# Mutating a minibinder against a bacterial DUF3052 protein

The target is a bacterial DUF3052 domain-containing protein, or possibly one domain of it.

Target sequence: MALAAAGYSGTPLPAKLGLKDGMVAAFIALPPELDELADAVSFAGVDRLPGWSAISGSQKYDAVHAFTRQRAEIEDRLGDIETAIKRDGMVWVSWPKKASKVPTDVTEDIIRAEALKRDLVDVKVAAVNEIWSGLKLVIRKDRR

Starting binder: MVDFEAFVKLFDGGDVVDMLDNLREGRYRAKLIRVFIDKYGAEYVRELQRFLERKLRERRYYDQ

Modelled complex:
């Protein structure tokens, strides 16, 4: 059973997200209040990308964390993110919590549905901060 | 009588994680815990916690 932890209680956020020293990471549309995530561990490399259209490359990243309020970004670009991660890499997709009252057409079910159209599966849910939920996606075991 | 399902349906996975974390840490003043208490009463908080633990355990996540 995976135990969930709130922001500063229990597991620190970088550990909750599985960030580790030596990773090559990309952060897509990283909110300013979360900018510290991009140097939370000793990354081997970090790309701070302003939007989902900027992701590129093949099997480059150990971790990609992408933020969005619009389902169209996921529909259009999740495949590019999948291509960009290593076969054992991970993707976190973050969208606004319902309790945040930030307008969005993104839901957990939409992210899962888009992932399952590819070789991605959802393995974990997290509260990233008071605004953002996160869903962790990985490439299915039999496709790695 | 408390309809935990109806309450939880108002929120997504990140909210549910927050609620459970705050309950485990005894932070009953947290926003969503206050919403629950105002609506149903503080005497149901332990039952809410057990319900949320069950919901997260039962939620289907693929084996990686």
């Amino acid at each position: 059973m995976a135990l969930a932890a709130a922001g500063y209680s229990g597991t620190p956020l970088p550990a909750k997200l599985g960030l580790k020293d030596g990773m090559v990471a990309a952060f897509i549309a990283l909110p300013p209040e979360l900018d510290e995530l991009a140097d939370a561990v000793s990354f081997a490399g970090v790309d701070r990308l302003p939007g989902w259209s900027a992701i590129s490359g093949s099997q480059k990243y150990d971790a990609v964390h992408a933020f969005t309020r619009q389902r169209a970004e996921i529909e259009d670009r999740l495949g590019d993110i999948e291509t960009a991660i290593k076969r054992d890499g991970m993707v976190w997709v973050s969208w606004p919590k319902k309790a945040s009252k930030v307008p969005t057409d993104v839901t957990e079910d939409i992210i899962r549905a888009e992932a399952l159209k590819r070789d991605l599966v959802d393995v974990k849910v997290a509260a990233v901060n008071e605004i953002w939920s996160g869903l962790k996606l990985v490439i299915r075991k039999d496709r790695r | 009588m408390v309809d935990f399902e109806a309450f939880v349906k108002l929120f997504d996975g990140g909210d549910v994680v927050d609620m459970l974390d705050n309950l485990r840490e005894g932070r009953y003043r947290a926003k969503l815990i206050r919403v629950f208490i105002d609506k149903y009463g503080a005497e149901y908080v332990r039952e809410l916690q057990r319900f949320l633990e069950r919901k997260l355990r039962e939620r289907r996540y693929y084996d990686q």

Every structure and outcome here comes from a computer prediction, and nothing has been measured in the lab.

## Helix 2 and the binder's loops

The first design carries G13H, and it is a better predicted binder than the start, which cannot be placed on the target with confidence. H13, in binder helix 2, hydrogen-bonds to target E108 and rests against target V125. Glycine has no side chain to offer either residue, whereas histidine combines a hydrogen-bond donor with a flat ring, which probably suits this pairing of an acid and a nonpolar neighbour. This becomes the working design, on which further mutations are made and against which they are judged.

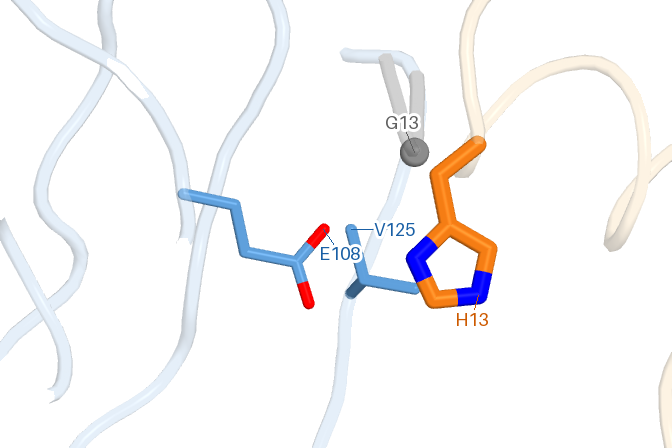
G13H with target E108 and V125, showing the old side chain in gray, the new one in orange and target residues in blue. Only one of the repeated predictions is pictured each time, with dashes for its possible hydrogen bonds; the text counts only contacts that most of the models share.

R29K, in a binder loop, leaves predicted binding about the same. R29 hydrogen-bonds to target Y8, while lysine keeps the charge but finds no lasting partner, and the binder shifts on the target. That hydrogen bond appears dispensable. The working design keeps R29.

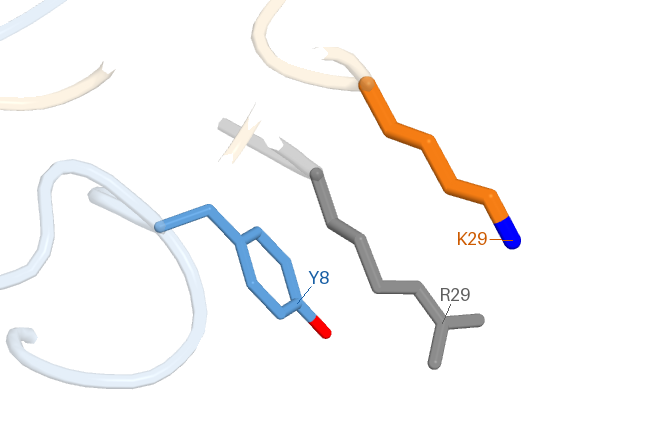
R29K with target Y8.

D3N/V17W gives a better predicted binder. Loop position 3 has no stable contact with the target before or after, and in helix 2 the tryptophan only grazes target V125, as the valine did. The differences lie elsewhere: the backbones of binder K9 and F11 gain hydrogen bonds to target K98, binder D12 gains one to target S133, and binder R27 stops packing against target G10. The large ring may adjust how the helix sits, but this design cannot divide the credit between the mutations. Both are carried forward.

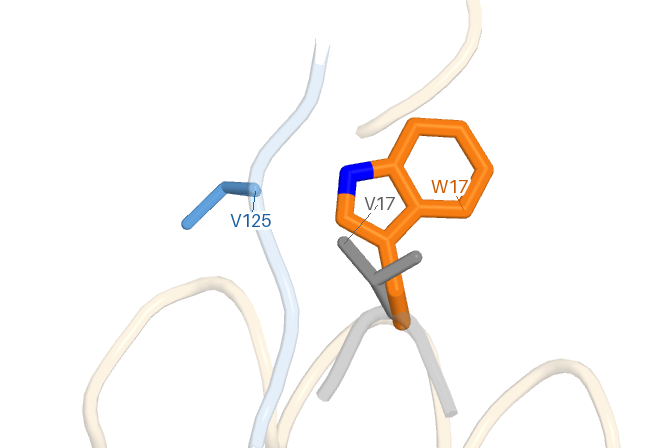
V17W with target V125.

With R59K, in the binder's C-terminal loop, the design is neither a better nor a poorer predicted binder. R59 forms a salt bridge with target E108 but also lies near the positive charge of target R112. Lysine engages neither, so losing an attraction may be offset by losing a repulsion. R59 stays.

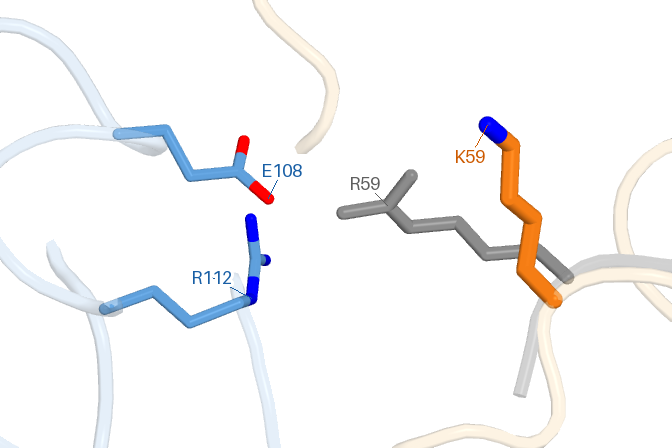
R59K with target E108 and R112.

## Helices 1 and 2 and the surface around them

The V8I/W17V design is a poorer predicted binder and is set aside. Position 8, in helix 1, makes no consistent target contact as either residue, and position 17 still only brushes target V125. Yet the hydrogen bonds from binder K9 and F11 to target K98, and from binder D12 to target S133, disappear, and D12 leans on K98 instead. These bonds arrived with W17 and leave with it, which suggests that tryptophan supports them indirectly, although V8I may contribute to the decline.

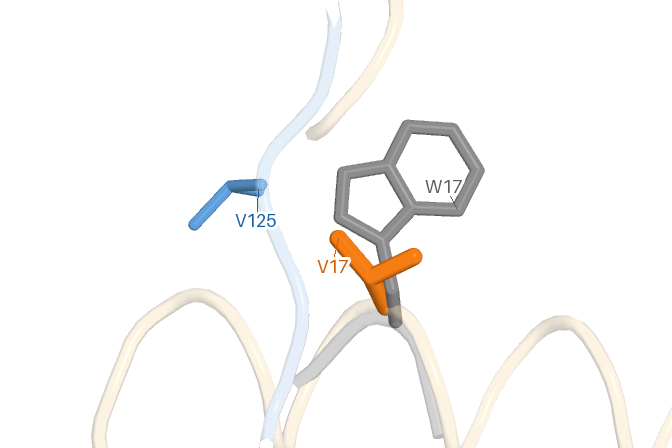
W17V with target V125.

L10K/R27M makes a far poorer predicted binder, with no reliable placement on the target. In the working design, L10 in helix 1 lightly touches target K98, and R27 in a loop skims target S9 and G10. A lysine at 10 could repel K98 or unsettle the binder's own packing, while methionine removes a charge at 27. The slight original contacts do not reveal which matters, and neither mutation is kept.

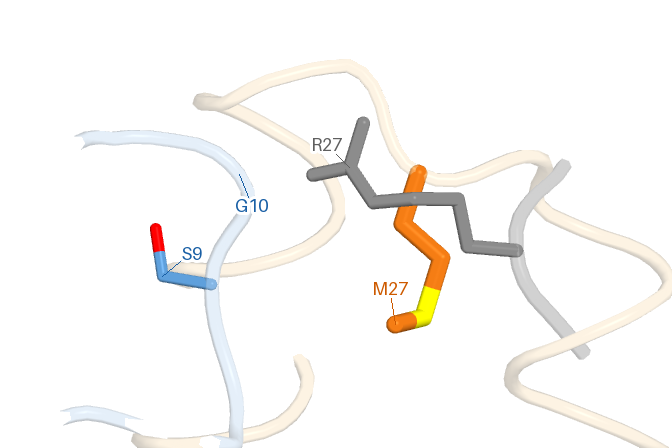
R27M laid onto the working design's pose, with target S9 and G10.

Next comes G14S, in helix 2, and the result is a poorer predicted binder. G14 sits just within reach of the target strand at V125, A126 and A127. Serine packs against target A126, A127 and S133 and hydrogen-bonds to S133. Nearby, binder W17 settles onto target V125, and binder D12 meets target K98 and bonds to the backbone of target A99. However, D12 loses its own bond to S133, and the K9 and F11 backbone bonds to K98 go too. Even a small side chain seems to displace a more favourable arrangement, so new contacts need not mean progress. G14 stays.

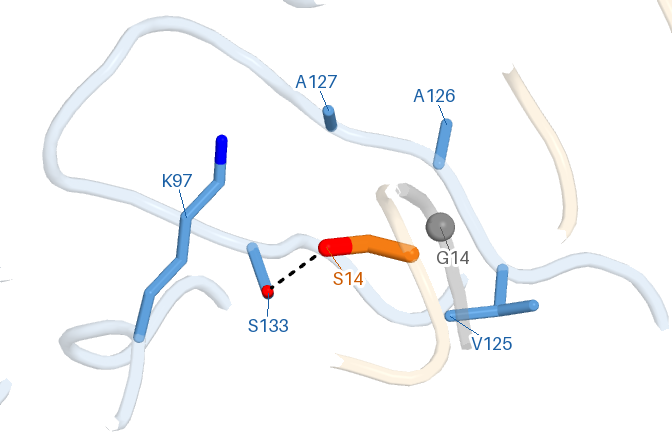
G14S with target K97, V125, A126, A127 and S133.

N22H, further along helix 2, yields a comparable predicted binder. Asparagine makes glancing contact with target S9 and G10, and histidine does likewise while also reaching target Y8. Neither engages this target loop firmly, which may explain the indifference. The working design is unchanged.

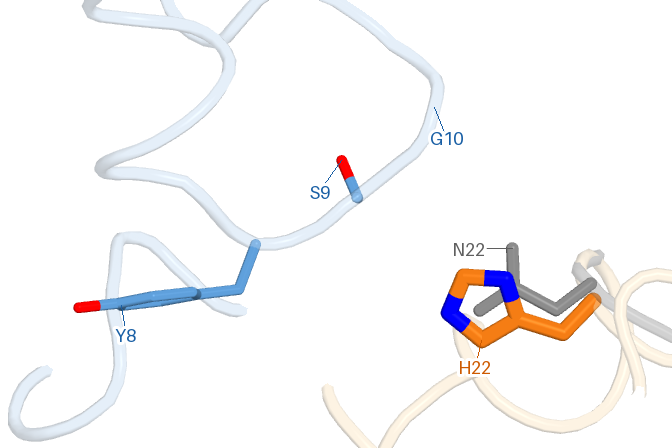
N22H with target Y8, S9 and G10.

## Helices 2 and 3

A far poorer predicted binder comes from G14I/L32V, and no dependable complex emerges. L32, in helix 3, has no regular target contact to lose, though shortening it could affect the binder's fold. G14 lies beside target V125 to A127, where a branched isoleucine may not fit. Given the serine result, crowding is plausible, but the two mutations are not separated here. Both are dropped.

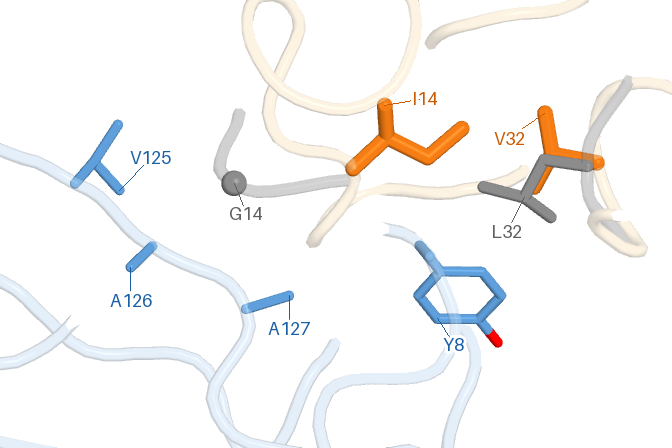
G14I/L32V laid onto the working design's pose, with target Y8, V125, A126 and A127.

K31Q/L32V, both in helix 3, produces a poorer predicted binder and is not kept. K31 forms a salt bridge with target E130, whereas neutral glutamine merely brushes target Y8. Position 32 remains out of regular contact. Binder A30 now rests on Y8, and the K9 and F11 backbone bonds to target K98 are lost. The missing charge pair is a reasonable explanation, though L32V could share the blame. Because this design still docks with V32, suspicion for the previous collapse falls more on G14I.

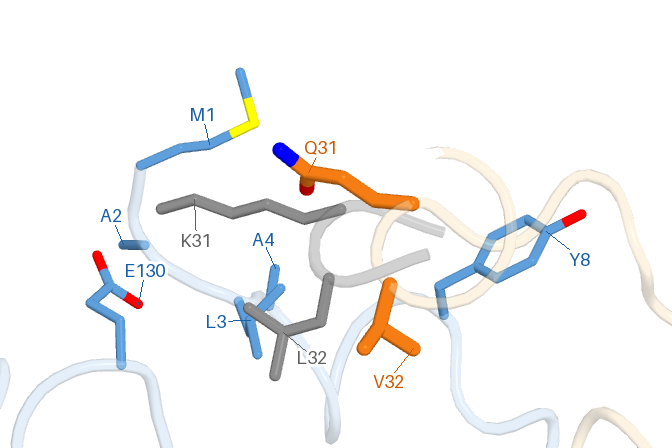
K31Q/L32V with target M1 to A4, Y8 and E130.

G14F alone is a far poorer predicted binder and is discarded. Where glycine lay lightly against target V125 to A127, there is now an aromatic ring to accommodate, and the binder can no longer be placed confidently. Together with serine and isoleucine, this suggests that helix 2 passes too close to the strand to leave comfortable room for a side chain.

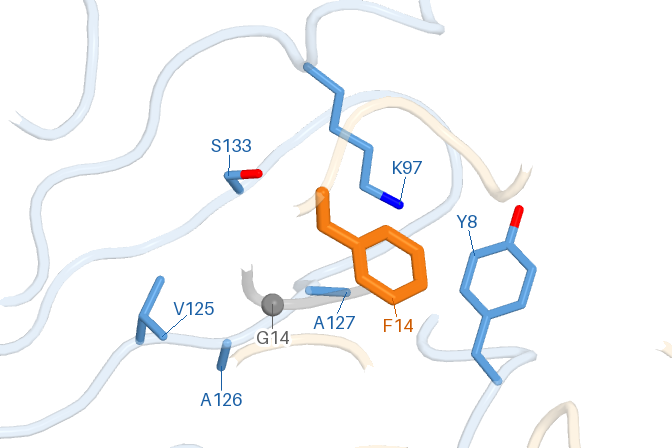
G14F laid onto the working design's pose, with target Y8, K97, V125 to A127 and S133.

## The edges of the interface and the residues behind it

D63M, in the C-terminal loop, makes the design a poorer predicted binder. D63 has only marginal contact with target V123, K141 and R144, and methionine has none that persists. Binder Y61 also stops packing against target D122 and V123, and binder F11 loses its backbone bond to target K98. An acid near two basic residues may help position the tail even without a salt bridge. D63 is retained.

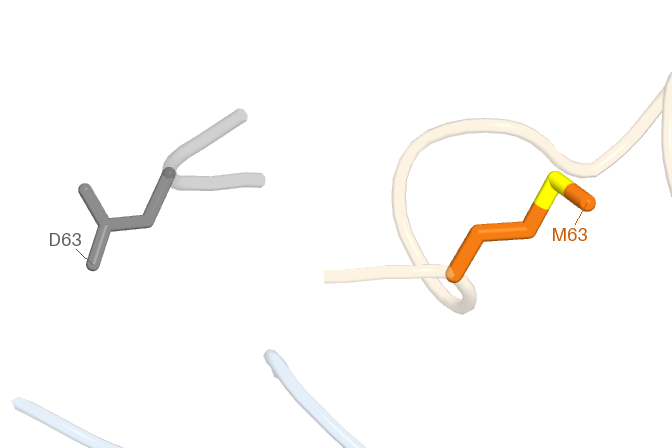
D63M, with the old binder laid onto the new pose and no target residue near enough to draw.

The charge reversal R29E gives a better predicted binder. In the current working design, loop residue R29 no longer has a stable target partner, and glutamate has none either. New hydrogen bonds appear elsewhere: binder D12 to target W95, the binder R60 backbone to target R112, and binder Q64 to target K136. Longer-range electrostatics or a change in loop shape might be responsible, but the local contacts do not explain the gain. E29 joins the working design.

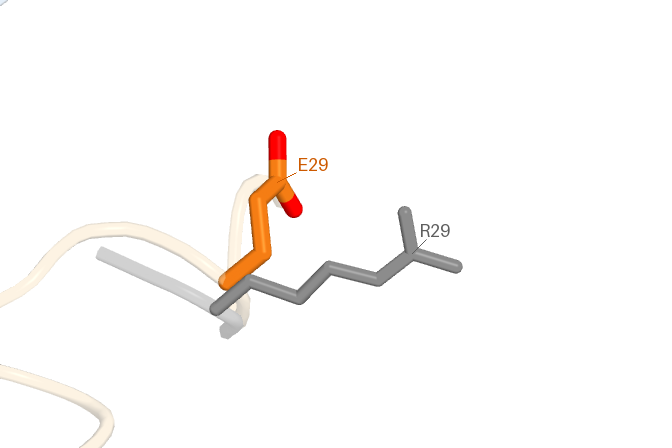
R29E, with no target residue near enough to draw.

With V16L, in helix 2, the design is a better predicted binder. Neither side chain holds a contact with the target, but binder Y61 now packs against target L135. Leucine favours helices more than valine does and may fill the binder's interior better, so an indirect effect through the fold is plausible. L16 is carried forward.

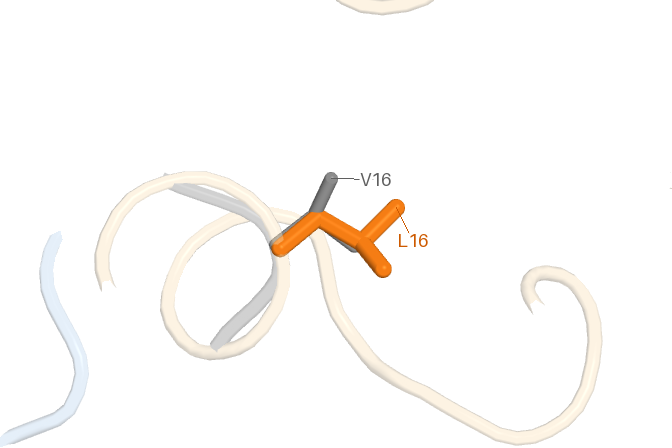
V16L, with no target residue close enough to show.

## The C-terminal loop and the helices

L32W/R59S turns out a far poorer predicted binder. In helix 3, tryptophan reaches target Y8, which leucine did not. In the tail, serine gives up the salt bridges that R59 now makes with both target E108 and D122, while escaping the like charge of target R112. Its neighbours loosen too: R60 loses its backbone bond to target R112, Y61 its packing on target L135, and Y62 its packing on target D122. A weakened tail is a plausible cause, but R59K was tolerated earlier, and the bulky W32 could itself disturb the binder. Neither mutation is kept.

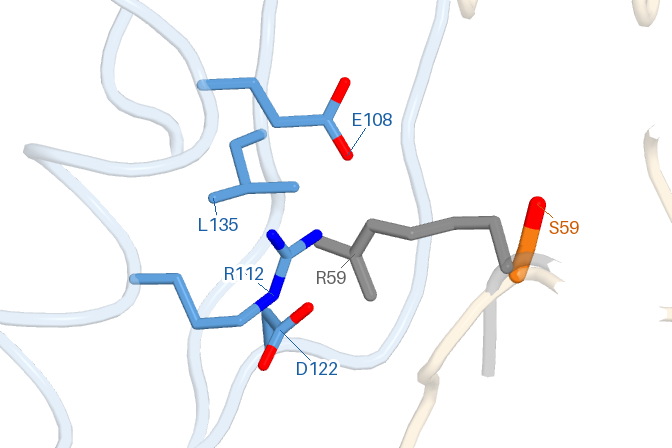
R59S with target E108, R112, D122 and L135.

Y61K, in the same loop, leaves a far poorer predicted binder. Tyrosine lies across target D122, V123, K124, V125 and L135 and hydrogen-bonds to target E108. Lysine holds none of these contacts, despite the acids nearby. Also lost are binder R59's salt bridge to target D122, binder R60's backbone bond to target R112, and the backbone-to-backbone bond between binder Y62 and D122. A broad ring with a polar tip seems to anchor the tail in a way that a flexible charged chain cannot. Y61 stays.

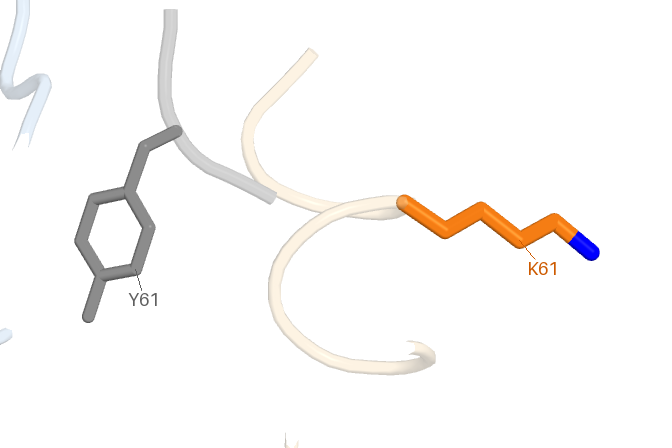
Y61K, with the old binder laid onto the new pose and no target residue near enough to draw.

W17V, now made alone in helix 2, is a far poorer predicted binder and is rejected. Both residues only graze target V125. With valine, binder K31 gains a salt bridge to target E130, but Y61 loses its bond to target E108 and its packing on target L135, and R60 loses its backbone bond to target R112. This isolates the value of tryptophan in the working design. Its direct contact is too slight to explain the effect, so it probably supports the geometry of other contacts.

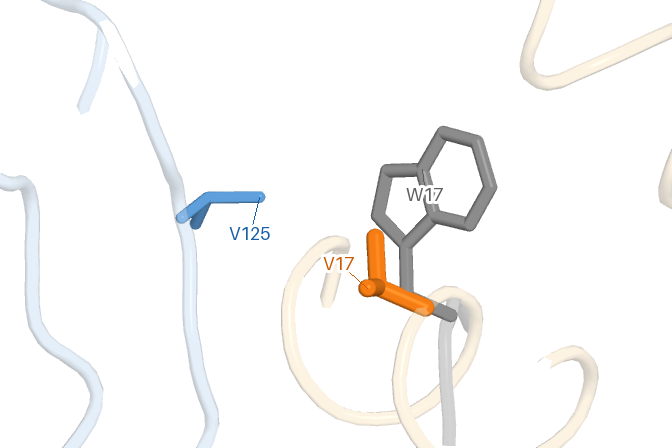
W17V with target V125.

## What this target wants from a binder

The best design overall carries D3N/G13H/V16L/V17W/R29E. It is a far better predicted binder than the start, and its interface is modelled with confidence.

Final binder: MVNFEAFVKLFDHGDLWDMLDNLREGRYEAKLIRVFIDKYGAEYVRELQRFLERKLRERRYYDQ

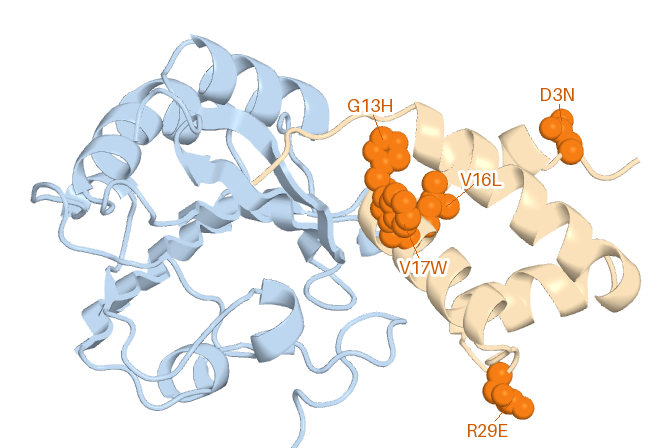
The final complex, with the target in pale blue, the binder in pale orange and side chains that differ from the start as orange spheres.

The predictions favor a binder that engages the target strand around D122 to A127 with both helix 2 and the tail. In the helix, they favor a hydrogen-bonding ring, H13, against target E108 and V125, then glycine at 14, with leucine at 16 and tryptophan at 17 as apparent supports. Polar contacts surround these in the final model: binder D15 pairs with target K97, binder D18 with target K16, and binder K9 and D12 hydrogen-bond to target K98. Those four binder positions were never mutated, so their importance is untested.

In the tail, the predictions favor tyrosine at 61, covering the strand and bonding to target E108. Beside it, binder Y62 packs against target L116, V121 and D122, R59 pairs with target E108 and D122, and Q64 bonds to target K136 and R144. Acidic residues are preferred at binder positions 29 and 63, while the case for positive charges at 31 and 59 rests on paired mutations.

The changes to avoid are a side chain at 14, especially a bulky one, shrinking W17 to valine, and trading the Y61 ring for lysine. L10K/R27M and L32W/R59S are also strongly disfavored as pairs. A residue that hardly meets this target can still matter greatly to predicted binding, so each mutation is best judged across the whole interface.